# Building a helical minibinder against an ABC transporter ATPase domain

The target is an ATP-binding cassette domain-containing protein from Actinomycetota, one of the family of domains that use ATP to power transport across membranes. The chemical problem here is a mixed surface. Greasy side chains sit among positively charged lysines and arginines, a few acids lie at the edge, and stretches of loop leave backbone groups open to hydrogen bonding. A binder has to cover the greasy parts without burying charges that have no partner. The binder is a three-helix protein of 89 residues. Every structure and every outcome below is computed by a model, and none has been measured in a lab.

Target sequence: MTVAEDAIEFIDVHKAFGRNKILRGLNLSIPEDRISMILGPSGTGKSVCIKHMVGLLYPDDGDVLVHGRSVPNMPDDELFEMRKKFGVLFQDGALFGSMDLYDNVAFPLRQHTDKGEEEIEEIVMRRLREVGLEGSREKAPNELSGGMRKRAGFARALVLDPDIVLFDEPDSGLDPVRTALLCELIQEVHAENGGAYVVITHDIMSAKRVAEYIAVLWKGQIVESGPADELFDSENHFVRQFLAGASQGPLGME

Starting binder sequence: MKLVLELNKKQRKKFKKLLEQMLVNLFVDKEAFKAFSKVYSPLEYNEDSDEVVVDFSEEDYEIFMESFKKFDEEFPDFDISDIEFLLEE

Backbone model:
């Protein structure tokens, strides 16, 4: 029997913002070396989960482990070192408007390593090639399409060689063609670099294309999680309806 | 000391998203990430009041404001000229 290690684990996690209970005893395990997708309707707490993983939000009760270490109980120095192992793509790539693409991707290397500029260029250009933006190195962010800005943010998220990469609705604002291309890119980069990739999305087609592991989030809990092929054949009626994309079901997913 | 923000629902969403962009760039800046997190966390609350109040030490406030001013012009898609930062005791 082969047992996969968990990169991230939520143990009975509760989180409320005032009267608004967002996580309601959430249990989740994210395996190492897989593309995992957290799916659910908008406003169900998907982004809140990512924020717990990186220590931006802390649970009111329960625990969040990253590589077996309790995030809420980490001293500040340990939490800082943990965050170095993450690459994060929030929405629009977080590019500095005053810097061209090259300088944006180089920024973490220049700020947080002692590497010389020749080594930095080698790393940056490799990451730009991986995301198909090598020819755009001198462009400012306002010269990039929305899809290109997301790819640029991806390159920057990879530049410190993270163990875990988090994508918070990376397909937001993209048409179906660009979404498909982004999904292919995520697969290609993961195949080349490995690591645990966690994608937060509500897009079922993205899940069908790239997910190796799926967790379905509803009302602050994981309804079901597991290998993607098992989830698409789930006996759970809510999961089956949600993953089928049905708008006419009795559960009010519309 | 206290940082006070008057944010309607639209301004709160905009400011929250702006801080998320800055936080991505602060992951490996221990003190700035900590300071920004203190401003960010209250924005998750869905309160009836448009007033958001942040308790700061003088050191955290200086770190936040220095970094925020440095990064504010870097994200021009987030026009926050309609948001005032008020410092109170």
């Amino acid at each position: 029997m082969t047992v996969a290690e968990d990169a991230i684990e939520f143990i009975d996690v509760h989180k409320a913002f005032g009267r608004n209970k967002i996580l309601r005893g959430l249990n989740l395990s994210i395996p190492e070396d897989r593309i995992s997708m957290i799916l659910g309707p908008s406003g169900t707490g998907k982004s809140v989960c990512i924020k717990h993983m990186v220590g931006l939000l802390y649970p009111d009760d329960g625990d969040v482990l990253v590589h077996g270490r309790s995030v809420p109980n980490m001293p500040d120095d340990e939490l800082f070192e943990m965050r170095k192992k993450f690459g994060v793509l929030f929405q629009d790539g977080a590019l500095f408007g005053s810097m061209d693409l090259y300088d944006n991707v180089a920024f973490p290397l220049r700020q947080h390593t002692d590497k010389g500029e020749e080594e930095i260029e080698e790393i940056v250009m490799r990451r730009l090639r991986e995301v198909g933006l090598e020819g755009s190195r001198e462009k400012a962010p306002n010269e990039l399409s929305g899809g290109m800005r997301k790819r640029a943010g991806f390159a920057r998220a990879l530049v410190l060689d993270p163990d875990i990469v988090l994508f918070d609705e990376p397909d937001s604002g993209l048409d179906p063609v660009r979404t498909a291309l982004l999904c292919e890119l995520i697969q290609e980069v993961h195949a080349e670099n490995g690591g645990a990739y966690v994608v937060i999305t509500h897009d079922i087609m993205s899940a069908k294309r790239v997910a190796e592991y799926i967790a379905v989030l509803w009302k602050g809990q994981i309804v079901e999680s597991g290998p993607a092929d098992e989830l698409f054949d789930s006996e759970n009626h809510f999961v089956r309806q949600f993953l089928a994309g049905a708008s006419q079901g009795p559960l009010g997913m519309e | 000391m206290k940082l006070v923000l008057e944010l309607n629902k639209k301004q709160r969403k905009k400011f929250k998203k702006l801080l998320e962009q800055m936080l991505v760039n602060l992951f490996v800046d221990k003190e700035a990430f900590k300071a920004f997190s203190k401003v960010y966390s209250p924005l998750e609350y869905n309160e009836d009041s448009d007033e958001v109040v942040v308790d700061f030490s003088e050191e955290d406030y200086e770190i936040f404001m220095e970094s925020f001013k440095k990064f504010d012009e870097e994200f021009p898609d987030f026009d926050i000229s309609d948001i005032e930062f008020l410092l109170e005791e």

Each design is compared with the parent sequence, meaning the best design so far.

## 1. Leu23, Asn25 and Phe75

This design puts lysine in place of Leu23, tryptophan in place of Asn25 and tyrosine in place of Phe75. Annotation for the binder: the three changes together are predicted to make it bind the target worse, so the parent sequence stays as it was.

In the parent, the binder's Leu23 lies on target Leu56, Asn25 hydrogen-bonds to Arg156 and the backbone of Ala94 while touching Phe96, and Phe75 covers Ala94 and Phe96. In the variant the binder shifts. Lys23 still reaches Leu56 but sits near target Lys51, Trp25 leans on Phe107 instead, and Tyr75 keeps only Phe96. Two positive charges near each other may be part of the cost, though the changes can't be separated.

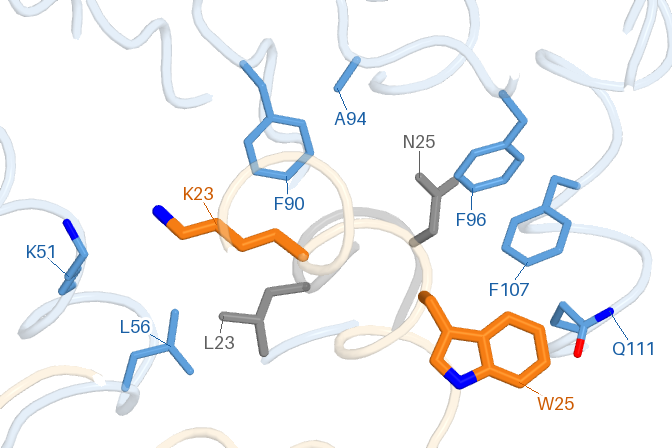
Close-up of tryptophan in place of Asn25 and lysine in place of Leu23, with the old side chains in gray, the new ones in orange and target residues, including Lys51, Leu56, Phe96 and Phe107, in blue. Throughout, dashed lines are the polar contacts of just the one model drawn; the text follows the consensus of the predictions, so the two can differ.

## 2. Val28 and Phe75

Here lysine goes in place of both Val28 and Phe75. If you make this pair of changes, predicted binding goes down, and by a lot. The parent sequence is kept.

Val28, in the loop after helix 1, touches target Lys84 and His112, and its backbone hydrogen-bonds to His112. Phe75 covers Ala94 and Phe96. With both lysines in, the model finds no placement of the binder it trusts, so there are no new contacts to read. A plausible reason is charge: one lysine lands beside Lys84, and the other replaces an aromatic ring on a greasy patch.

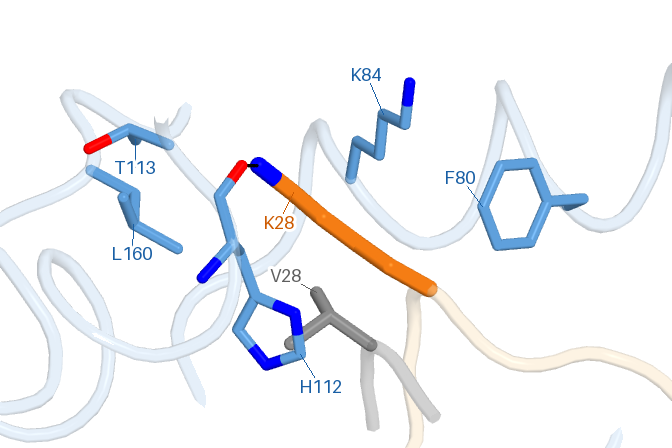
Close-up of lysine in place of Val28, with target residues Phe80, Lys84, His112, Thr113 and Leu160.

## 3. Val28 and Ser37

This design has tyrosine in place of Val28 and glycine in place of Ser37. According to the prediction, it binds the target better than the running best, and it becomes the new parent sequence.

Tyr28 keeps the contacts with Lys84 and His112, including the backbone hydrogen bond to His112. It also reaches Arg83 and Leu160, and its side chain hydrogen-bonds to the backbone of Phe86. Residue 37, on helix 2, only grazes Leu56 before and after. The contacts therefore point to Tyr28, whose larger ring covers more surface and carries a polar group, but the two changes were not tested apart.

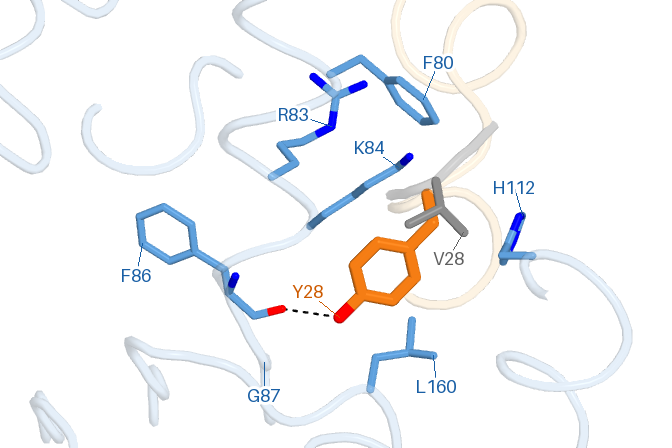
Close-up of tyrosine in place of Val28, with target residues including Arg83, Lys84, Phe86, His112 and Leu160.

## 4. Phe33 and Glu74

Now serine stands in place of Phe33 and valine in place of Glu74. Annotation for the binder: this pair is predicted to make it bind the target far worse. The parent sequence does not change.

Phe33, on helix 2, lies over target Leu56 and Arg83. Ser33 hydrogen-bonds to Arg83 but no longer covers Leu56. Glu74, on helix 3, touches Phe96 and hydrogen-bonds with Gly97 and Ser98, while Val74 holds no lasting contact. The binder also shifts, and Asn25 loses Ala94 and Phe96. Serine is probably too small to replace the ring, but the two changes share the blame.

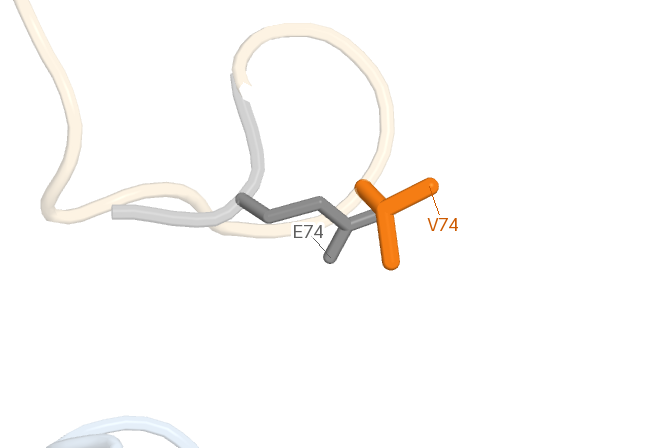
Close-up of valine in place of Glu74, the old binder laid onto the new pose, with no target residue close enough to be drawn.

## 5. Asn25, Phe27 and Lys30

The changes are phenylalanine in place of Asn25, glutamate in place of Phe27 and threonine in place of Lys30. If you make them together, predicted binding goes down, and the parent sequence carries on.

Phe27 rests on target Val54, Arg83, Phe86 and Val88. Glu27 keeps only a backbone hydrogen bond to Arg83. Phe25 touches Phe96 and Phe107 but gives up the hydrogen bonds to Ala94 and Arg156. Thr30 loses the salt bridge that Lys30 made with Asp77, and gains a hydrogen bond to Arg83. The binder shifts as well. A charged glutamate is a poor stand-in for a ring on a largely greasy patch, which may explain part of the drop.

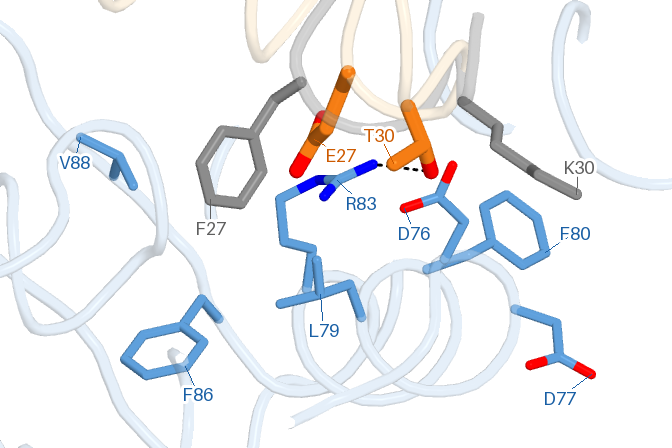
Close-up of threonine in place of Lys30 and glutamate in place of Phe27, with target residues including Asp76, Asp77, Phe80, Arg83, Phe86 and Val88.

## 6. Lys30 and Ser41

This design carries glycine in place of Lys30 and arginine in place of Ser41. According to the prediction, it binds the target better than the running best, so it becomes the parent sequence.

Gly30 gives up the salt bridge with Asp77 and is left just brushing Phe80, though neighboring Glu31 now touches Phe80. On helix 2, Ser41 had made only light contact with Leu56 and Leu57. Arg41 lies against Tyr58 and hydrogen-bonds to it and to the backbone of Gly55 and Leu56. The long, polar arginine plausibly pays for what is lost at 30, but no variant isolates it.

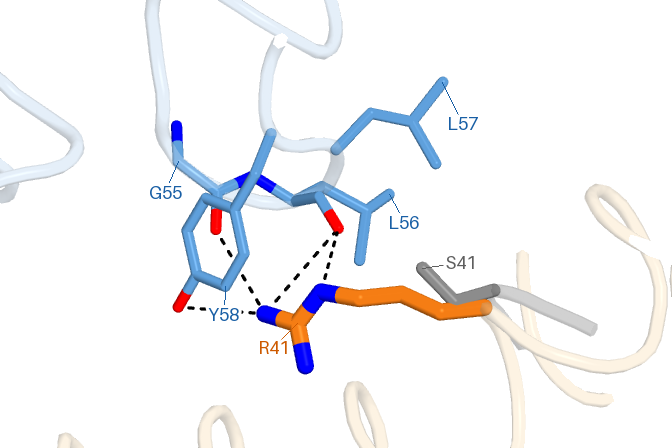
Close-up of arginine in place of Ser41, with target residues Gly55, Leu56, Leu57 and Tyr58.

## 7. Asn25, Tyr40 and Glu47

Arginine goes in place of Asn25 and of Tyr40, and lysine in place of Glu47. Annotation for the binder: the trio is predicted to make it bind the target far worse, and the parent sequence stands.

Arg25 forms a salt bridge with target Asp92 and still touches Ala94 and Phe96, but the hydrogen bonds to Arg156 and the Ala94 backbone are gone. Tyr40 had hydrogen-bonded to Lys51 and covered Lys51 and Leu56; Arg40 only skims Leu56 and Leu57. Residue 47 goes from a light touch on Phe17 to nothing lasting. The binder shifts too. Arginine is likely a poor partner for Lys51, since both are positive.

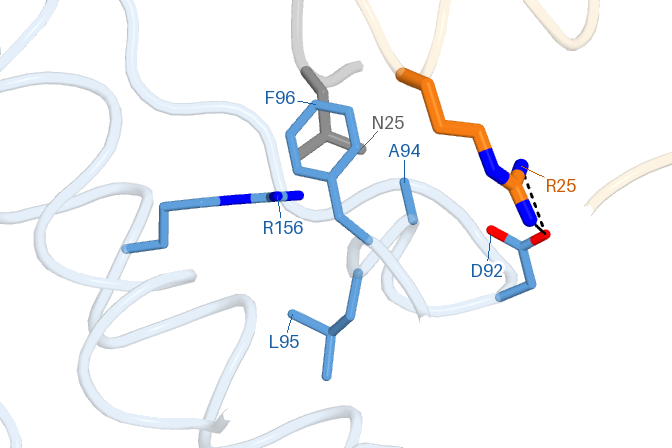
Close-up of arginine in place of Asn25, with target residues Asp92, Ala94, Leu95, Phe96 and Arg156.

## 8. Phe27 and Phe71

Here histidine replaces Phe27 and methionine replaces Phe71. If you make both changes, predicted binding stays about put, and the parent sequence is retained.

His27 keeps Arg83, Phe86 and Val88, loses Val54, and adds a side-chain hydrogen bond to the backbone of Phe86. Tyr28 next door loses its own hydrogen bond to that backbone, along with its contact with Arg83. On helix 3, Met71 touches Phe96 just as Phe71 did. Histidine is still an aromatic ring, which may be why it is tolerated.

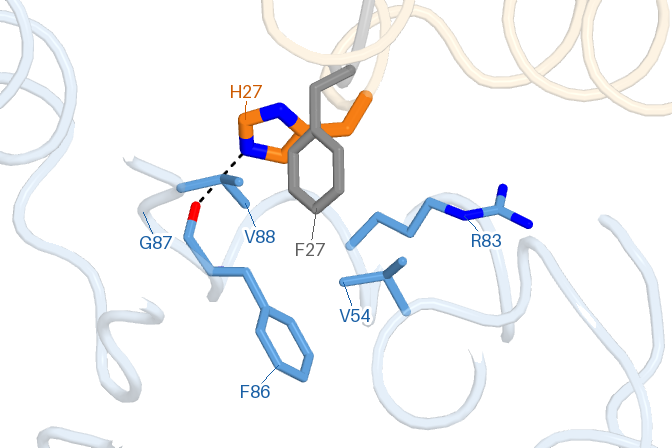
Close-up of histidine in place of Phe27, with target residues Val54, Arg83, Phe86, Gly87 and Val88.

## 9. Gln21 and Gly30

This design has lysine in place of Gln21 and phenylalanine in place of Gly30. According to the prediction, it binds the target far worse than the running best, and the parent sequence is unchanged.

On paper, both residues gain. Lys21 keeps Ala94 and adds a salt bridge with Asp92, while Phe30 lies on Asp76 and Phe80, where Gly30 had hardly touched the target. Against that, Glu31 loses Phe80 and Tyr45 loses Lys15. Those losses look too small to account for so large a drop, so the contacts leave it unexplained.

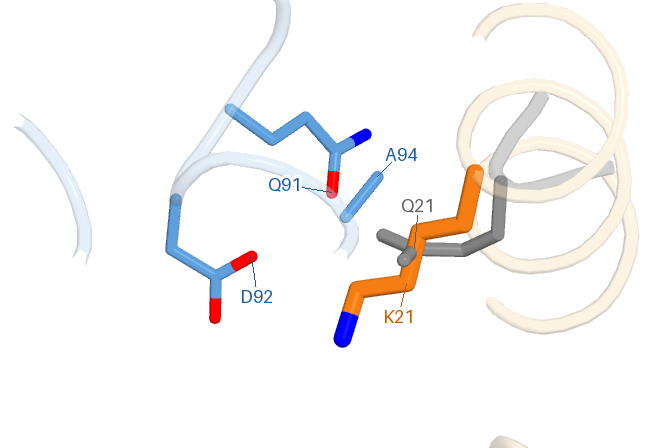
Close-up of lysine in place of Gln21, with target residues Gln91, Asp92 and Ala94.

## 10. Gln21 and Glu74

Lysine again takes the place of Gln21, now with methionine in place of Glu74. Annotation for the binder: the pair is predicted to make it bind the target about the same, so the parent sequence stays.

Lys21 again pairs with Asp92, this time without touching Ala94. Met74 keeps Phe96 but drops every hydrogen bond Glu74 made with Gly97 and Ser98. Methionine's greasy contact with Phe96 may be enough to offset them. Because Lys21 is tolerated here, suspicion for the previous result falls more on Phe30, though that remains an inference.

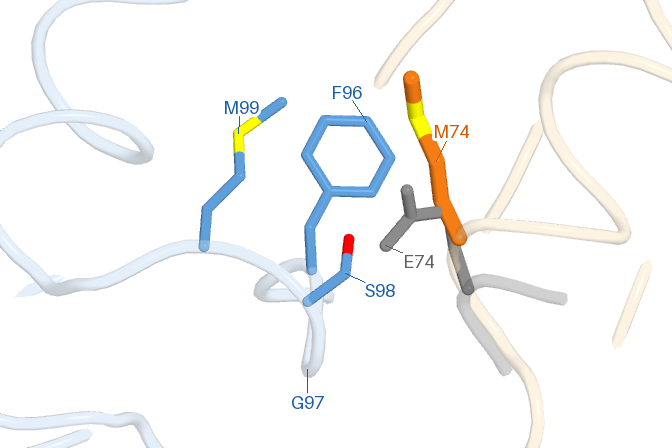
Close-up of methionine in place of Glu74, with target residues Phe96, Gly97, Ser98 and Met99.

## 11. Glu20 and Glu47

The changes are lysine in place of Glu20 and glutamine in place of Glu47. If you make them, predicted binding stays about where it was, and the parent sequence is kept.

Glu20, on helix 1, forms a salt bridge with target Lys51, and Lys20 makes no lasting contact at all. Glu47 had only grazed Phe17, and Gln47 has no steady contact. Losing a salt bridge this cheaply may reflect the fact that the binder's Glu44 and Tyr40 also engage Lys51.

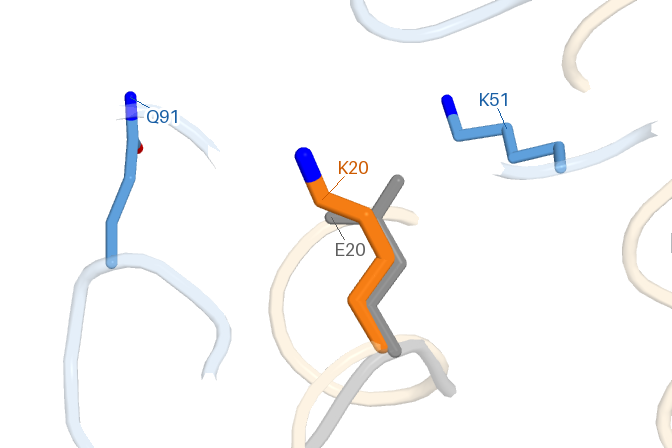
Close-up of lysine in place of Glu20, with target residues Lys51 and Gln91.

## 12. Asn25, Phe27 and Phe33

Leucine stands in place of Asn25, tyrosine in place of Phe27 and glutamate in place of Phe33. According to the prediction, this variant binds the target far worse than the running best. The parent sequence remains.

Leu25 keeps Phe96 but none of asparagine's hydrogen bonds. Tyr27 keeps Arg83 and loses Val54, Phe86 and Val88. Glu33 gains a salt bridge with Arg83 and a contact with Phe80, but leaves Leu56. The shared theme is lost greasy contact, which the new salt bridge apparently doesn't repay. Which change costs most is unknown.

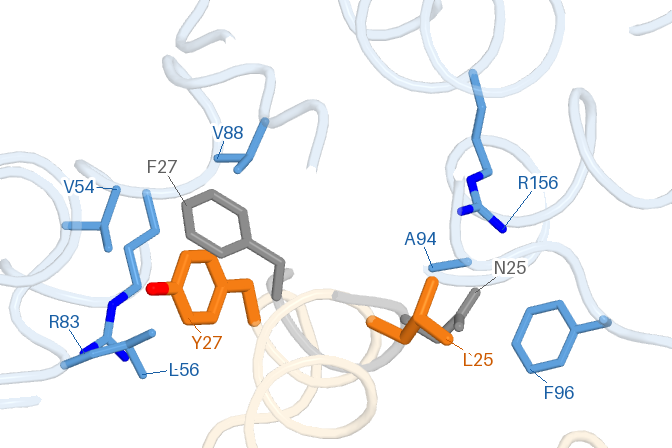
Close-up of tyrosine in place of Phe27 and leucine in place of Asn25, with target residues including Val54, Arg83, Val88, Phe96 and Arg156.

## 13. Glu44 and Glu74

This design puts valine in place of Glu44 and aspartate in place of Glu74. Annotation for the binder: the two changes are predicted to leave it binding the target about as well as before, and the parent sequence holds.

Glu44, on helix 2, touches target Phe17 and forms a salt bridge with Lys51. Val44 keeps Phe17 and loses the bridge. Asp74 still touches Phe96 and hydrogen-bonds to Ser98, but the bonds with Gly97 go. Glu20 still pairs with Lys51, which may soften the loss at 44.

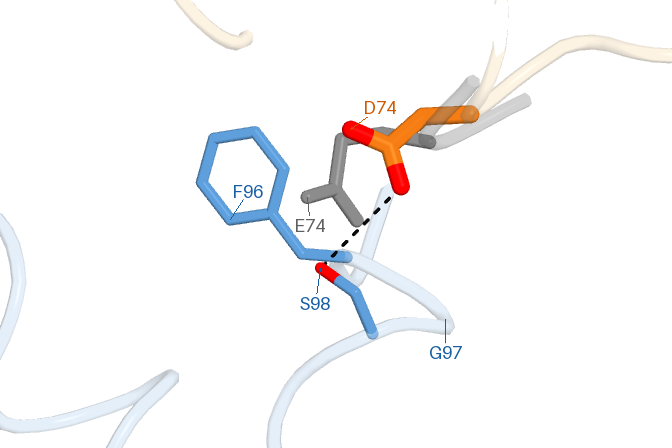
Close-up of aspartate in place of Glu74, with target residues Phe96, Gly97 and Ser98.

## 14. Phe27, Glu44 and Glu47

Leucine goes in place of Phe27, methionine in place of Glu44 and proline in place of Glu47. If you make these three changes, predicted binding goes up, and the result is the new parent sequence.

Leu27 touches the same four target residues as Phe27: Val54, Arg83, Phe86 and Val88. Met44 gives up the salt bridge with Lys51 but covers both Phe17 and Leu57. Pro47 now rests on Phe17, which Glu47 had only grazed. Swapping two acids for greasy side chains beside Phe17 is a sensible explanation, though the three changes were never separated.

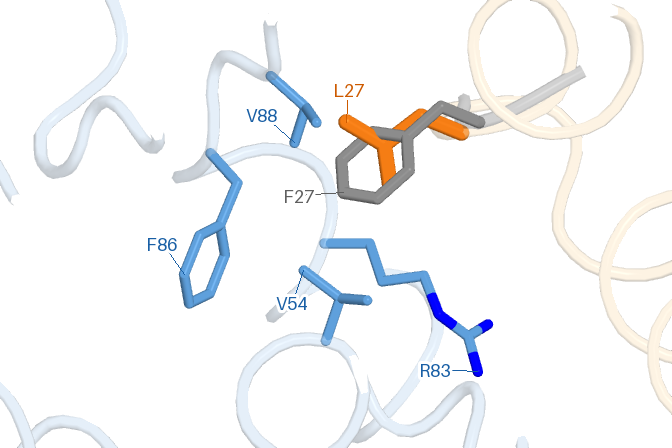
Close-up of leucine in place of Phe27, with target residues Val54, Arg83, Phe86 and Val88.

## 15. Glu74 and Phe75

Here leucine replaces Glu74 and valine replaces Phe75. According to the prediction, the variant binds the target worse than the running best, so the parent sequence is kept.

Leu74 covers Phe96, Met99 and Phe107 and keeps a backbone hydrogen bond to Ser98, but loses the bonds made by glutamate's side chain. Val75 keeps Phe96 and loses Ala94. Valine is smaller than phenylalanine and has no ring, which may matter. The lost Ala94 contact alone is a weak explanation, since designs 10 and 13 lost it too at no clear cost.

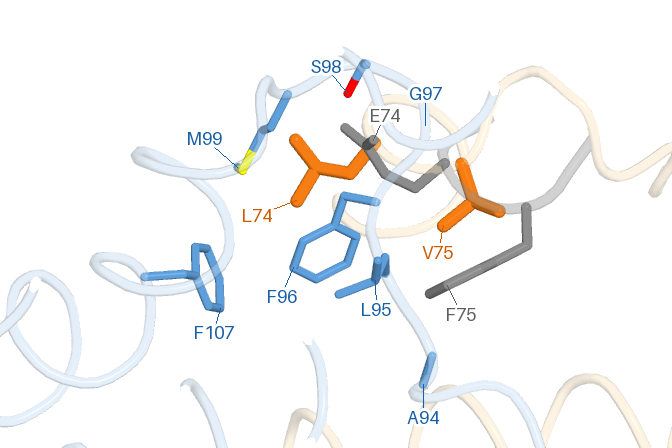
Close-up of leucine in place of Glu74 and valine in place of Phe75, with target residues including Ala94, Phe96, Ser98, Met99 and Phe107.

## 16. Asp72 and Glu74

Serine takes the place of Asp72, and leucine again takes the place of Glu74. Annotation for the binder: the pair is predicted to make it bind the target no differently, give or take, and the parent sequence stays.

Residue 72 has no steady contact with the target in either version. Leu74 touches Phe96 and Met99 and keeps the backbone hydrogen bond with Gly97, without glutamate's side-chain bonds. Greasy contact may again make up for them. With Leu74 tolerated here, the valine at 75 looks the likelier source of the previous drop, but this is not proof.

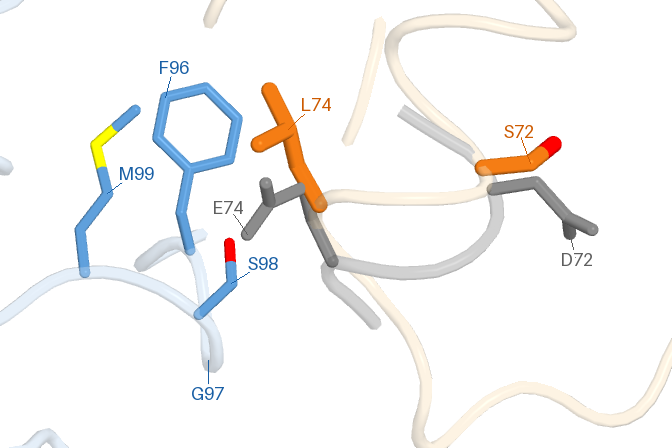
Close-up of leucine in place of Glu74 and serine in place of Asp72, with target residues Phe96, Gly97, Ser98 and Met99.

## 17. Leu27 and Phe71

The changes are aspartate in place of Leu27 and isoleucine in place of Phe71. If you make both, predicted binding goes down sharply, and the parent sequence is not replaced.

Leu27 touches Val54, Arg83, Phe86 and Val88, and Phe71 touches Phe96. The variant has no placement the model is sure of, so its contacts can't be compared. The likely problem is a small, charged aspartate facing mostly greasy residues, though isoleucine's share is unknown.

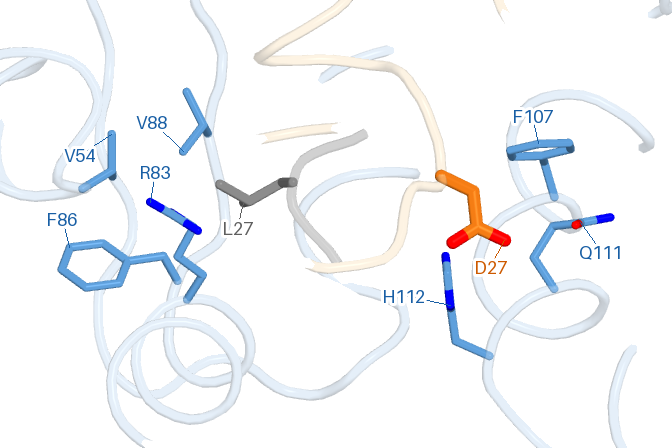
Close-up of aspartate in place of Leu27, the variant laid onto the earlier design's pose, with target residues including Val54, Arg83, Phe86, Val88 and His112.

## The best design

The overall best is the parent sequence from design 14, which is predicted to bind far better than the starting binder. It carries Leu27, Tyr28, Gly30, Gly37, Arg41, Met44 and Pro47.

Final binder sequence: MKLVLELNKKQRKKFKKLLEQMLVNLLYDGEAFKAFGKVYRPLMYNPDSDEVVVDFSEEDYEIFMESFKKFDEEFPDFDISDIEFLLEE

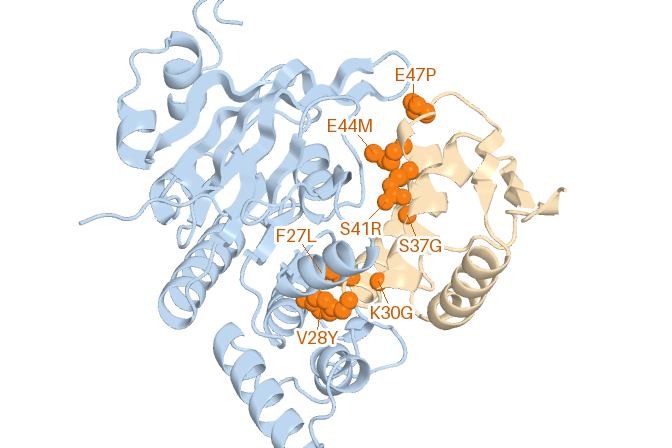
The whole final complex, with the target in pale blue, the binder in pale orange and the side chains that differ from the start shown as orange spheres.

## What this target wants from a binder

The predictions favor a greasy core with polar groups at chosen points. Position 27 faces Val54, Phe86 and Val88 and suits leucine or phenylalanine. Histidine passes there, while both designs with an acid at 27 fall. Position 33 appears to need its phenylalanine over Leu56 and Arg83, since serine and glutamate each appear in designs that drop far. Position 75 seems to want phenylalanine against Phe96; tyrosine, lysine and valine all sit in weaker designs. All of these were tested in company, so the case is strong only as a pattern.

Position 28 favors tyrosine, which combines a ring with a hydrogen bond to the backbone of Phe86. Position 25 favors asparagine, whose hydrogen bonds to Arg156 and the Ala94 backbone were missing from all four weaker designs that replaced it. Arginine at 41 looks useful along the Gly55 to Tyr58 loop, and greasy side chains at 44 and 47 suit Phe17.

Some positions are forgiving. Glu74 can become methionine, aspartate or leucine at little predicted cost, and Glu20 can lose its salt bridge with Lys51. What to avoid is extra positive charge near Lys51 and Lys84, acids facing the greasy patch at 27, and, more tentatively, a bulky ring at 30. A new salt bridge is also no guarantee: those gained at 25 and 33 came in designs predicted to be much weaker.